Client: The target is a GatB/YqeY domain-containing protein from a Deltaproteobacteria bacterium.

Target sequence: MALKSRLEDELKKALKARETSRLNAIREIIGALNYAELNKSGDQAGPLSKQEETQVLSKLKKRHQESIEAFEKGNRPELAAKEKAELLVIEEFLPAGMSAEEITQMVREAIAGLGVKGMKEMGRVMAALKDKYVGRADGKVVSEEVKRQLSELAGS

Starting nanobody: QVQLVESGGGSVQPGESLRLSCQASGRSVSISPMAWYRQAPGKQRELVARIVVNGATDYGDSAWGRFTISRDNTRNTVYLQMTSLNVEDTAVYYCNGRGVSFANMVSLVDYWGRGTQVTVSS

The predicted pose of the binder on its target:
């Protein structure tokens, strides 16, 4: 089911059930998706792709994670708990995380597709991957796998 | 729902200027982006200018360098300043905006004004 159709259904359920935290999180997601779509211009105008939707959700997740850390550091556990509840709702709409095997394959395909041969080109590989792993994998994990595979090429 | 009302059209001579206004009214104040399109007799409707949420602008080829779109967010109004008009600019000019559908409060839909006539003749 398309993401906006899921959000419409979940919005109705949350309103009917009077689930305030869930309702707030769903409204935030809808607003962020609409904001991203409305900022597309020129040849890029139109509905968001699934990749673009994932990028929006991943940004929201990161902002909530940062807020949780700040509230815990500031000894505001009640505010951190509110952020955590909303983060759980956002995570319901993100695609499943990538396995180690999926990350290895994604990196292999990017290196092959770019035709790169060594560590000096790591920046090009990371740039090509950014939109593919955001929200599904930790960037540190992806960068370590890129380093590993590029090192193997250079050693061959 | 949302109403878009154009004003400022009229008849002018070549080389003169006009300023079109489009005011968005209605329940939603989140109408953006906003754009001007035009349609001359016997031609397809074409983009003249667009301003998106973050203020970035696009211009159609026919408007490049002569027309300027601007926006007053406090008044929900978009303007099209047209300069150096020529007879090929004669058309009905339509205001367009995107906003949330009141049917589901999720989807984005287009809203259109009724248009304002601009006539350039010697």
């Amino acid at each position: 089911m398309a993401l906006k159709s899921r959000l419409e259904d979940e919005l109705k359920k949350a309103l009917k059930a009077r689930e305030t935290s869930r309702l707030n999180a769903i409204r935030e997601i809808i607003g962020a998706l609409n904001y991203a779509e409305l900022n597309k211009s020129g040849d890029q105008a139109g509905p968001l792709s699934k990749q673009e939707e994932t990028q929006v959700l991943s940004k929201l997740k990161k902002r909530h994670q940062e807020s949780i850390e700040a509230f815990e550091k500031g000894n505001r556990p009640e505010l951190a708990a509110k952020e955590k509840a909303e983060l759980l709702v956002i995570e319901e709409f993100l695609p499943a995380g990538m396995s180690a095997e999926e990350i290895t394959q994604m990196v292999r395909e990017a290196i092959a597709g770019l035709g790169v041969k060594g560590m000096k080109e790591m920046g090009r590989v990371m740039a090509a991957l950014k939109d593919k792993y955001v929200g599904r994998a930790d960037g540190k994990v992806v960068s370590e796998e890129v380093k590993r595979q590029l090192s193997e090429l250079a050693g061959s | 729902q949302v109403q878009l009302v154009e004003s400022g059209g009229g008849s002018v001579q070549p080389g003169e200027s006009l300023r079109l206004s489009c005011q968005a009214s209605g329940r939603s104040v989140s109408i953006s982006p906003m754009a001007w399109y035009r349609q001359a007799p016997g031609k397809q409707r074409e983009l003249v200018a667009r301003i998106v949420v973050n203020g970035a602008t696009d211009y159609g080829d026919s408007a490049w360098g002569r027309f300027t779109i601007s926006r007053d967010n406090t008044r929900n109004t978009v303007y099209l300043q047209m300069t150096s008009l020529n007879v090929e600019d004669t058309a009905v000019y339509y205001c367009n905006g995107r906003g949330v559908s009141f049917a589901n409060m999720v989807s984005l839909v287009d809203y259109w004004g009724r248009g304002t006539q601009v006539t350039v003749s010697s």

Consultant: All structures and outcomes here are computed predictions, not laboratory measurements.

Client: Numbering each chain sequentially, the first binder mutant is Ile31Thr + Asp58Tyr + Val106Phe. Ile31 in CDR1 has no lasting target contact. Asp58 in CDR2 touches target Ser41 and hydrogen-bonds to the Gly42 backbone. Val106 in CDR3 touches target Lys4 and Glu8, and its backbone bonds to Asn34. What happens?

Consultant: It is expected to be a stronger binder and becomes the working design. Phe106 rests against target Leu7, Glu8, Leu11 and Ile30, Tyr58 touches target Gly42 and hydrogen-bonds to Asp43, and Thr31 stays free. The phenyl ring plausibly suits that largely hydrophobic helical patch, though no mutation can take sole credit.

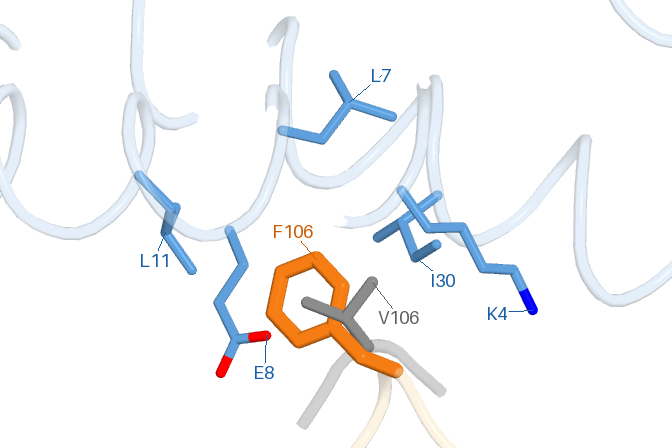
Val106Phe beside target Lys4, Leu7, Glu8, Leu11 and Ile30, with the old side chain gray, the new orange and the target blue. Each close-up shows one of several predicted models, with close polar atoms joined by dashes; the text goes by what most predictions agree on, which may be fewer bonds.

Client: What about Arg50Lys + Arg98Lys + Gly99Arg? Arg50 in CDR2 grazes target Gly42 and Ala45. In CDR3, Arg98 forms a salt bridge with target Glu37 and leans on Leu38, which binder Gly99 just brushes.

Consultant: This is expected to be a much weaker binder, so the working design stands. No reliable binding arrangement emerges. Lysine keeps the charge but may lack arginine's reach, or a large residue replacing glycine may distort the loop.

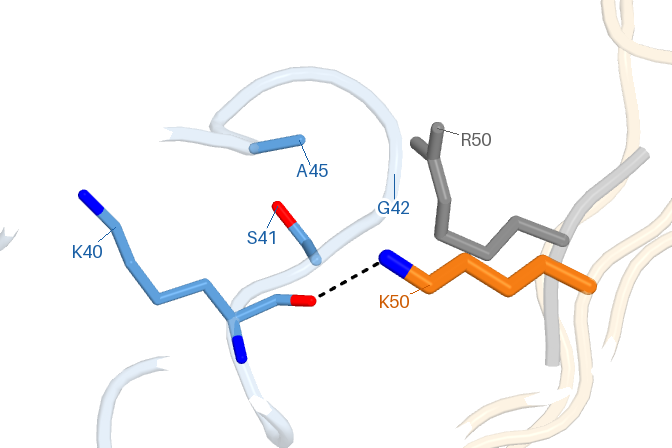
Arg50Lys with target Lys40, Ser41, Gly42 and Ala45.

Client: And Pro33Val + Arg98Gly + Phe106Tyr? Pro33 in CDR1 sits against target Leu38, Arg98 pairs with target Glu37, and Phe106 covers the hydrophobic patch.

Consultant: A far weaker binder is expected, with no dependable placement, and it is dropped. Glycine cannot form the salt bridge, and tyrosine brings a hydroxyl to a greasy surface. Either could hurt, as could losing the proline.

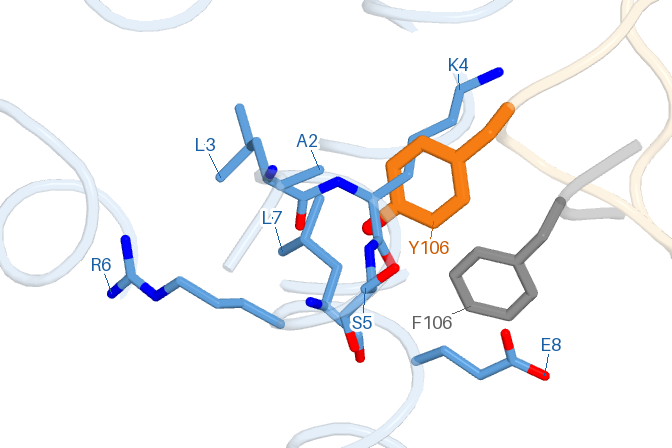
Phe106Tyr overlaid on the working design's pose, near target Lys4, Leu7 and Glu8.

Client: How does Phe106Met fare alone, replacing the ring that touches target Leu7, Glu8, Leu11 and Ile30?

Consultant: It is expected to be a weaker binder, so phenylalanine stays. Methionine keeps target Glu8 and Ile30 but misses both leucines, and binder Asn54 and Tyr58 lose some packing too. A flexible hydrophobic chain apparently covers this patch less well than a broad ring.

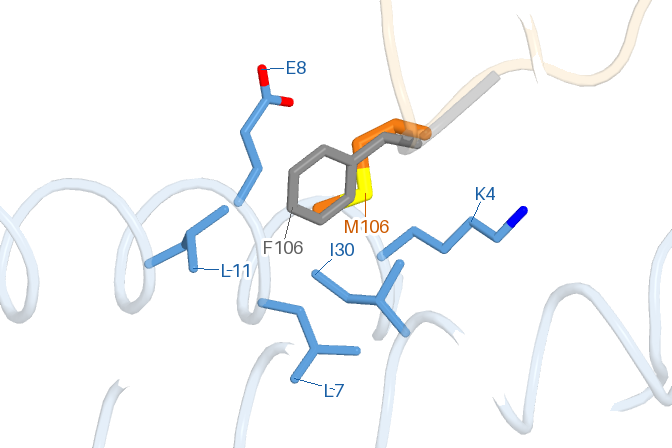
Phe106Met among target Lys4, Leu7, Glu8, Leu11 and Ile30.

Client: Consider Pro33Trp + Tyr58Asp + Phe106Tyr. Pro33 touches target Leu38, Tyr58 meets target Gly42 and Asp43, and Phe106 lies on the patch.

Consultant: The expectation is a weaker binder, which is set aside. Its position on the target is uncertain. Aspartate might be repelled by target Asp43, and tyrosine again appears at 106 in a setback, but the effects cannot be separated.

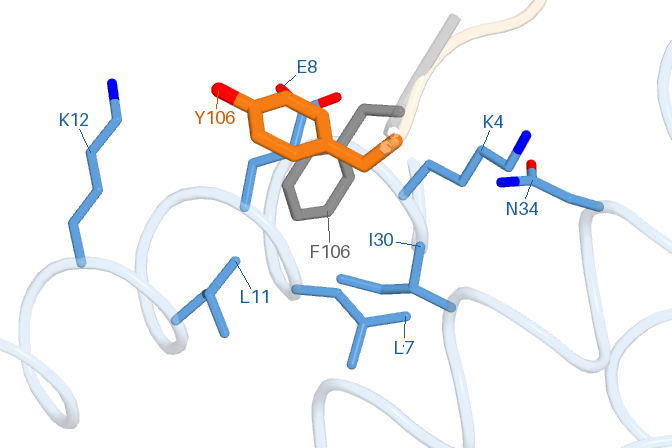
Phe106Tyr with target residues including Leu7, Glu8, Leu11 and Ile30.

Client: What of Pro33Tyr + Val100Pro + Leu108Met? Pro33 contacts target Leu38. In CDR3, Val100 touches target Asn34, and Leu108 spans target Asn34, Glu37 and Leu38.

Consultant: Predicted binding is about the same, and the working design is kept. Each replacement retains those partners, and Tyr33 also reaches target Ala45. Binder Arg50 and Val53 gain hydrogen bonds, while Arg98 slips off target Leu38. These positions seem tolerant when their packing survives.

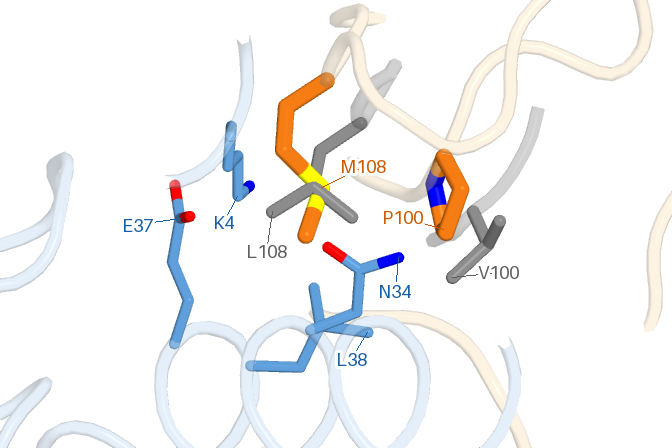
Leu108Met and Val100Pro beside target Lys4, Asn34, Glu37 and Leu38.

Client: Next is Tyr58His + Gly99Asn + Phe106Gln. Tyr58 engages target Gly42 and Asp43, Gly99 skims target Leu38, and Phe106 occupies the patch.

Consultant: That is expected to be a much weaker binder and goes no further. Its contacts cannot be assigned with confidence. Polar glutamine is probably a poor substitute for the ring, although the other mutations may contribute.

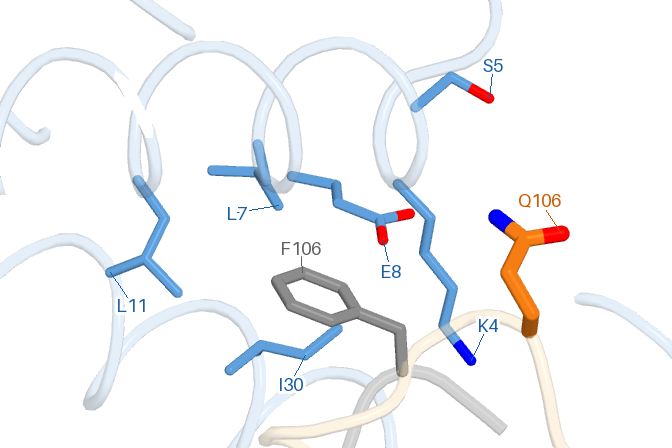
Phe106Gln superimposed on the working design's pose, near target Leu7, Glu8, Leu11 and Ile30.

Client: And Phe106Asp by itself, where the ring meets target Leu7, Glu8, Leu11 and Ile30?

Consultant: A far weaker binder is predicted, without a credible docking arrangement, so Phe106 remains. Here one mutation is responsible. It likely sacrifices hydrophobic packing while putting a negative charge beside target Glu8.

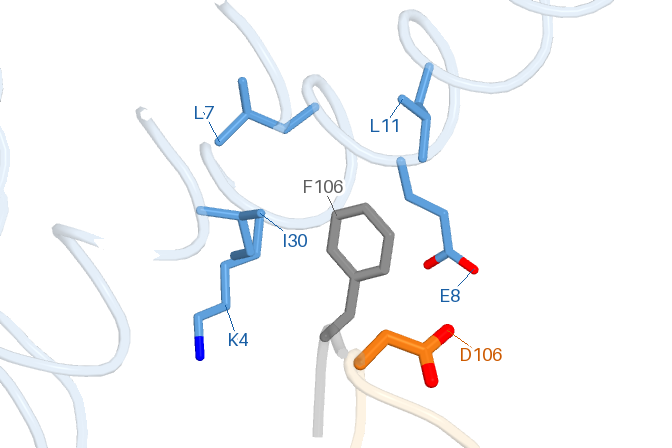
Phe106Asp overlaid on the working design's pose, beside target Leu7, Glu8, Leu11 and Ile30.

Client: What does Asn54Lys do? Asn54 in CDR2 rests on target Asn39 and hydrogen-bonds to it through its own backbone.

Consultant: It is expected to be a comparable binder and is not adopted. Lysine lies against target Tyr35 instead, and binder Val52 also loses touch with target Asn39. The new packing may offset those losses.

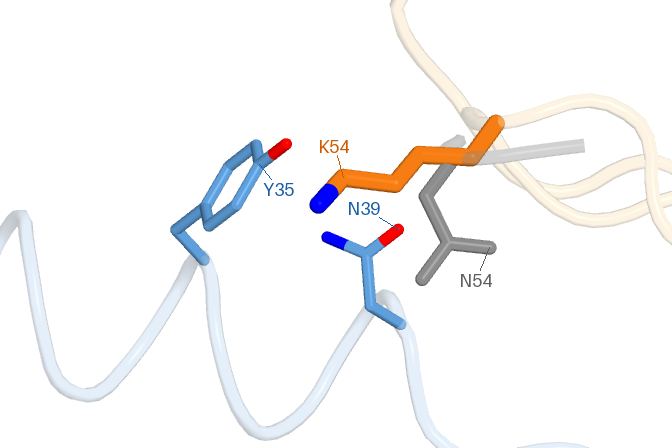
Asn54Lys with target Tyr35 and Asn39.

Client: How about Arg50Phe + Val100Gln + Leu108Thr? Arg50 lightly contacts target Gly42 and Ala45, Val100 meets target Asn34, and Leu108 covers target Asn34, Glu37 and Leu38.

Consultant: This mutant is expected to be a much weaker binder and is discarded. With no trustworthy complex, I can only infer that polar residues at 100 and 108 pack poorly on the helix, or that phenylalanine suits the target's polar loop badly.

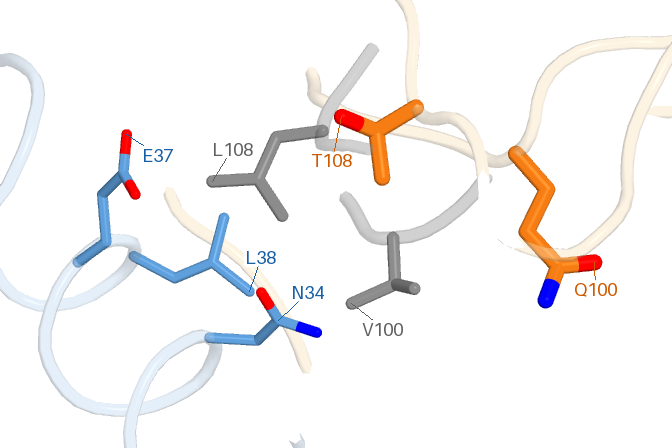
Leu108Thr and Val100Gln placed on the working design's pose, with target Asn34, Glu37 and Leu38.

Client: What about Pro33Arg alone? The proline's partner is target Leu38.

Consultant: A stronger binder is expected, and this becomes the working design. Arg33 still touches target Leu38 and adds hydrogen bonds to the backbone of target Glu37 and Lys40. Binder Arg50 now bonds to the backbone of target Ser41 and Gly42. Long hydrogen-bond donors plausibly suit the exposed carbonyls where a helix gives way to a loop, though the benefit may be partly indirect.

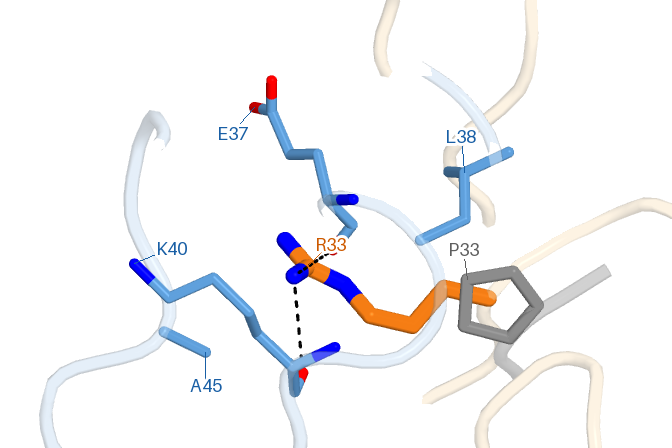
Pro33Arg beside target Glu37, Leu38, Lys40 and Ala45.

Client: Then Thr31Asn + Asn54Arg + Leu108Phe? Thr31 now grazes target Leu38, Asn54 touches and hydrogen-bonds to target Asn39, and Leu108 rests on target Asn34, Glu37 and Leu38.

Consultant: Expected binding is essentially unchanged, so the working design holds. Asn31 and Phe108 keep the same partners, and Arg54 retains only the backbone bond. Binder Arg33 loses its contacts with target Glu37, Leu38 and Lys40, so either something compensates or those contacts are dispensable.

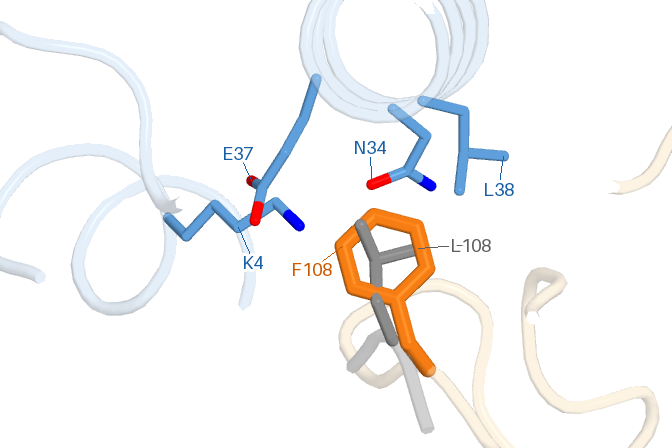
Leu108Phe with target Lys4, Asn34, Glu37 and Leu38.

Client: Take Arg50Trp + Arg98Tyr + Met105Leu. Arg50 bonds to target Ser41 and Gly42, and Arg98 pairs with target Glu37. Met105 in CDR3 touches target Leu11, and its backbone bonds to target Asn34.

Consultant: It is expected to be a far weaker binder and is left behind. Its placement is unresolved. Removing both arginines probably costs the salt bridge and the loop hydrogen bonds, but no single cause is isolated.

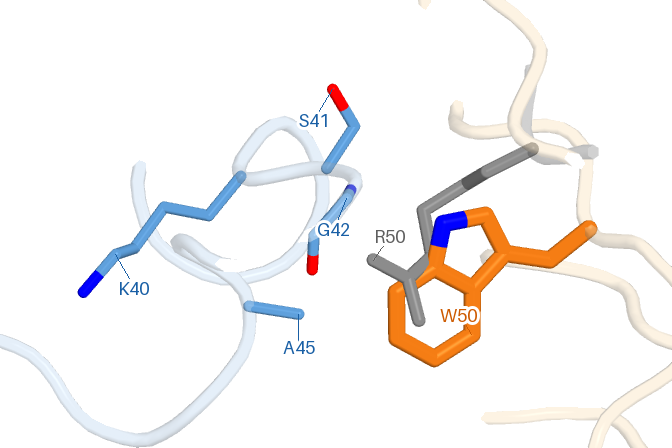
Arg50Trp near target Lys40, Ser41, Gly42 and Ala45.

Client: And Ala56Gly, at a CDR2 position with no persistent target contact?

Consultant: An equivalent binder is predicted, and the mutation is not taken up here. Glycine makes no steady contact either, which may be why losing the methyl group matters little.

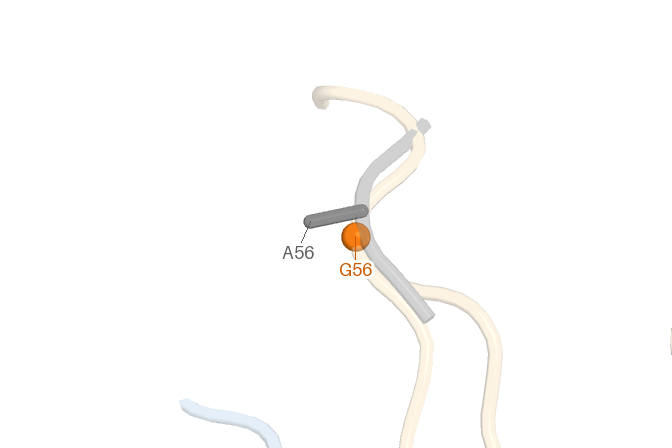
Ala56Gly, with no target residue near enough to draw.

Client: What follows from Val53Ala + Arg98Phe + Phe106Val? Val53 in CDR2 touches target Tyr35 and Leu38, and its backbone bonds to Asn39. Arg98 holds the salt bridge. Phe106 covers the patch, its backbone now bonding to target Lys4.

Consultant: This is expected to be a weaker binder, so nothing carries forward. Ala53 keeps only its backbone bond, and Phe98 touches target Glu37 and Leu38 without pairing charges. Val106 meets target Glu8, Ile30 and Asn34 but neither leucine. Reduced packing and the missing salt bridge are both plausible causes.

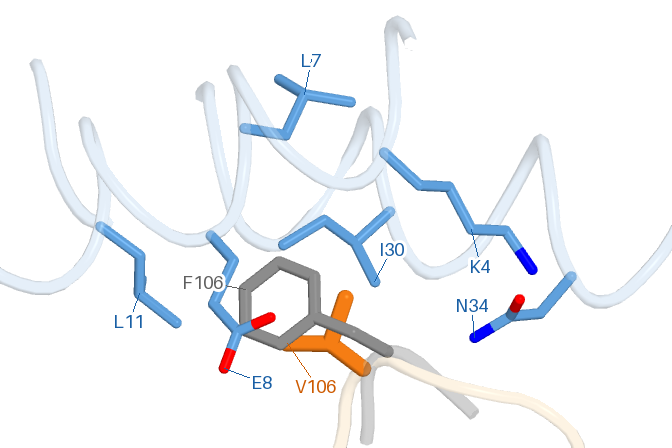
Phe106Val among target Lys4, Leu7, Glu8, Leu11, Ile30 and Asn34.

Client: How about Ser32Leu + Ala56Gly + Ser107Lys? These lie in CDR1, CDR2 and CDR3, and none of the old residues steadily touches the target.

Consultant: It is expected to be a stronger binder and becomes the working design. The new residues make no lasting target contacts either, so contacts do not explain the gain. Ala56Gly was neutral alone, which points to the other mutations or to the combination.

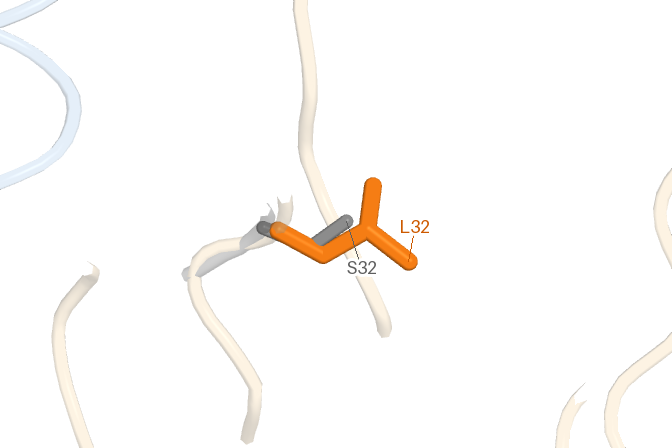
Ser32Leu, with no target residue close enough to show.

Client: Which design is best overall?

Consultant: That last one, carrying Ile31Thr + Ser32Leu + Pro33Arg + Ala56Gly + Asp58Tyr + Val106Phe + Ser107Lys. It is expected to be a much stronger binder than the start, with moderate confidence in its modelled interface.

Final sequence: QVQLVESGGGSVQPGESLRLSCQASGRSVSTLRMAWYRQAPGKQRELVARIVVNGGTYYGDSAWGRFTISRDNTRNTVYLQMTSLNVEDTAVYYCNGRGVSFANMFKLVDYWGRGTQVTVSS

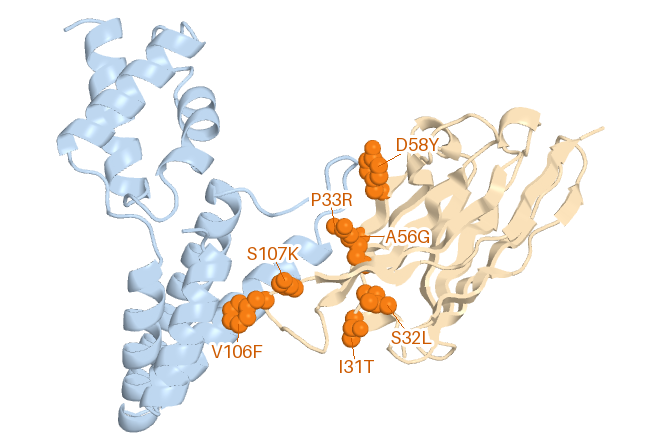
The whole final complex, with the target pale blue, the binder pale orange and side chains that differ from the start as orange spheres.

Client: So what does this target want from a binder?

Consultant: The predictions most clearly favor phenylalanine at binder position 106, against target Leu7, Leu11 and Ile30, and arginine at 33, near the backbone of target Glu37 and Lys40. Single mutations support both choices.

Combined mutations suggest keeping binder Arg98 opposite target Glu37, and binder Arg50 and Tyr58 along the target's Ser41 to Asp43 loop. They also favor nonpolar side chains at binder 53, 100 and 108, against the target helix from Asn34 to Leu38. Leucine, methionine and phenylalanine all appear acceptable at 108, and position 54 tolerates a long basic residue.

The predictions argue against methionine and especially aspartate at 106. Less directly, they discourage polar residues at 100, 106 and 108, and replacing binder Arg50, Arg98 or Gly99.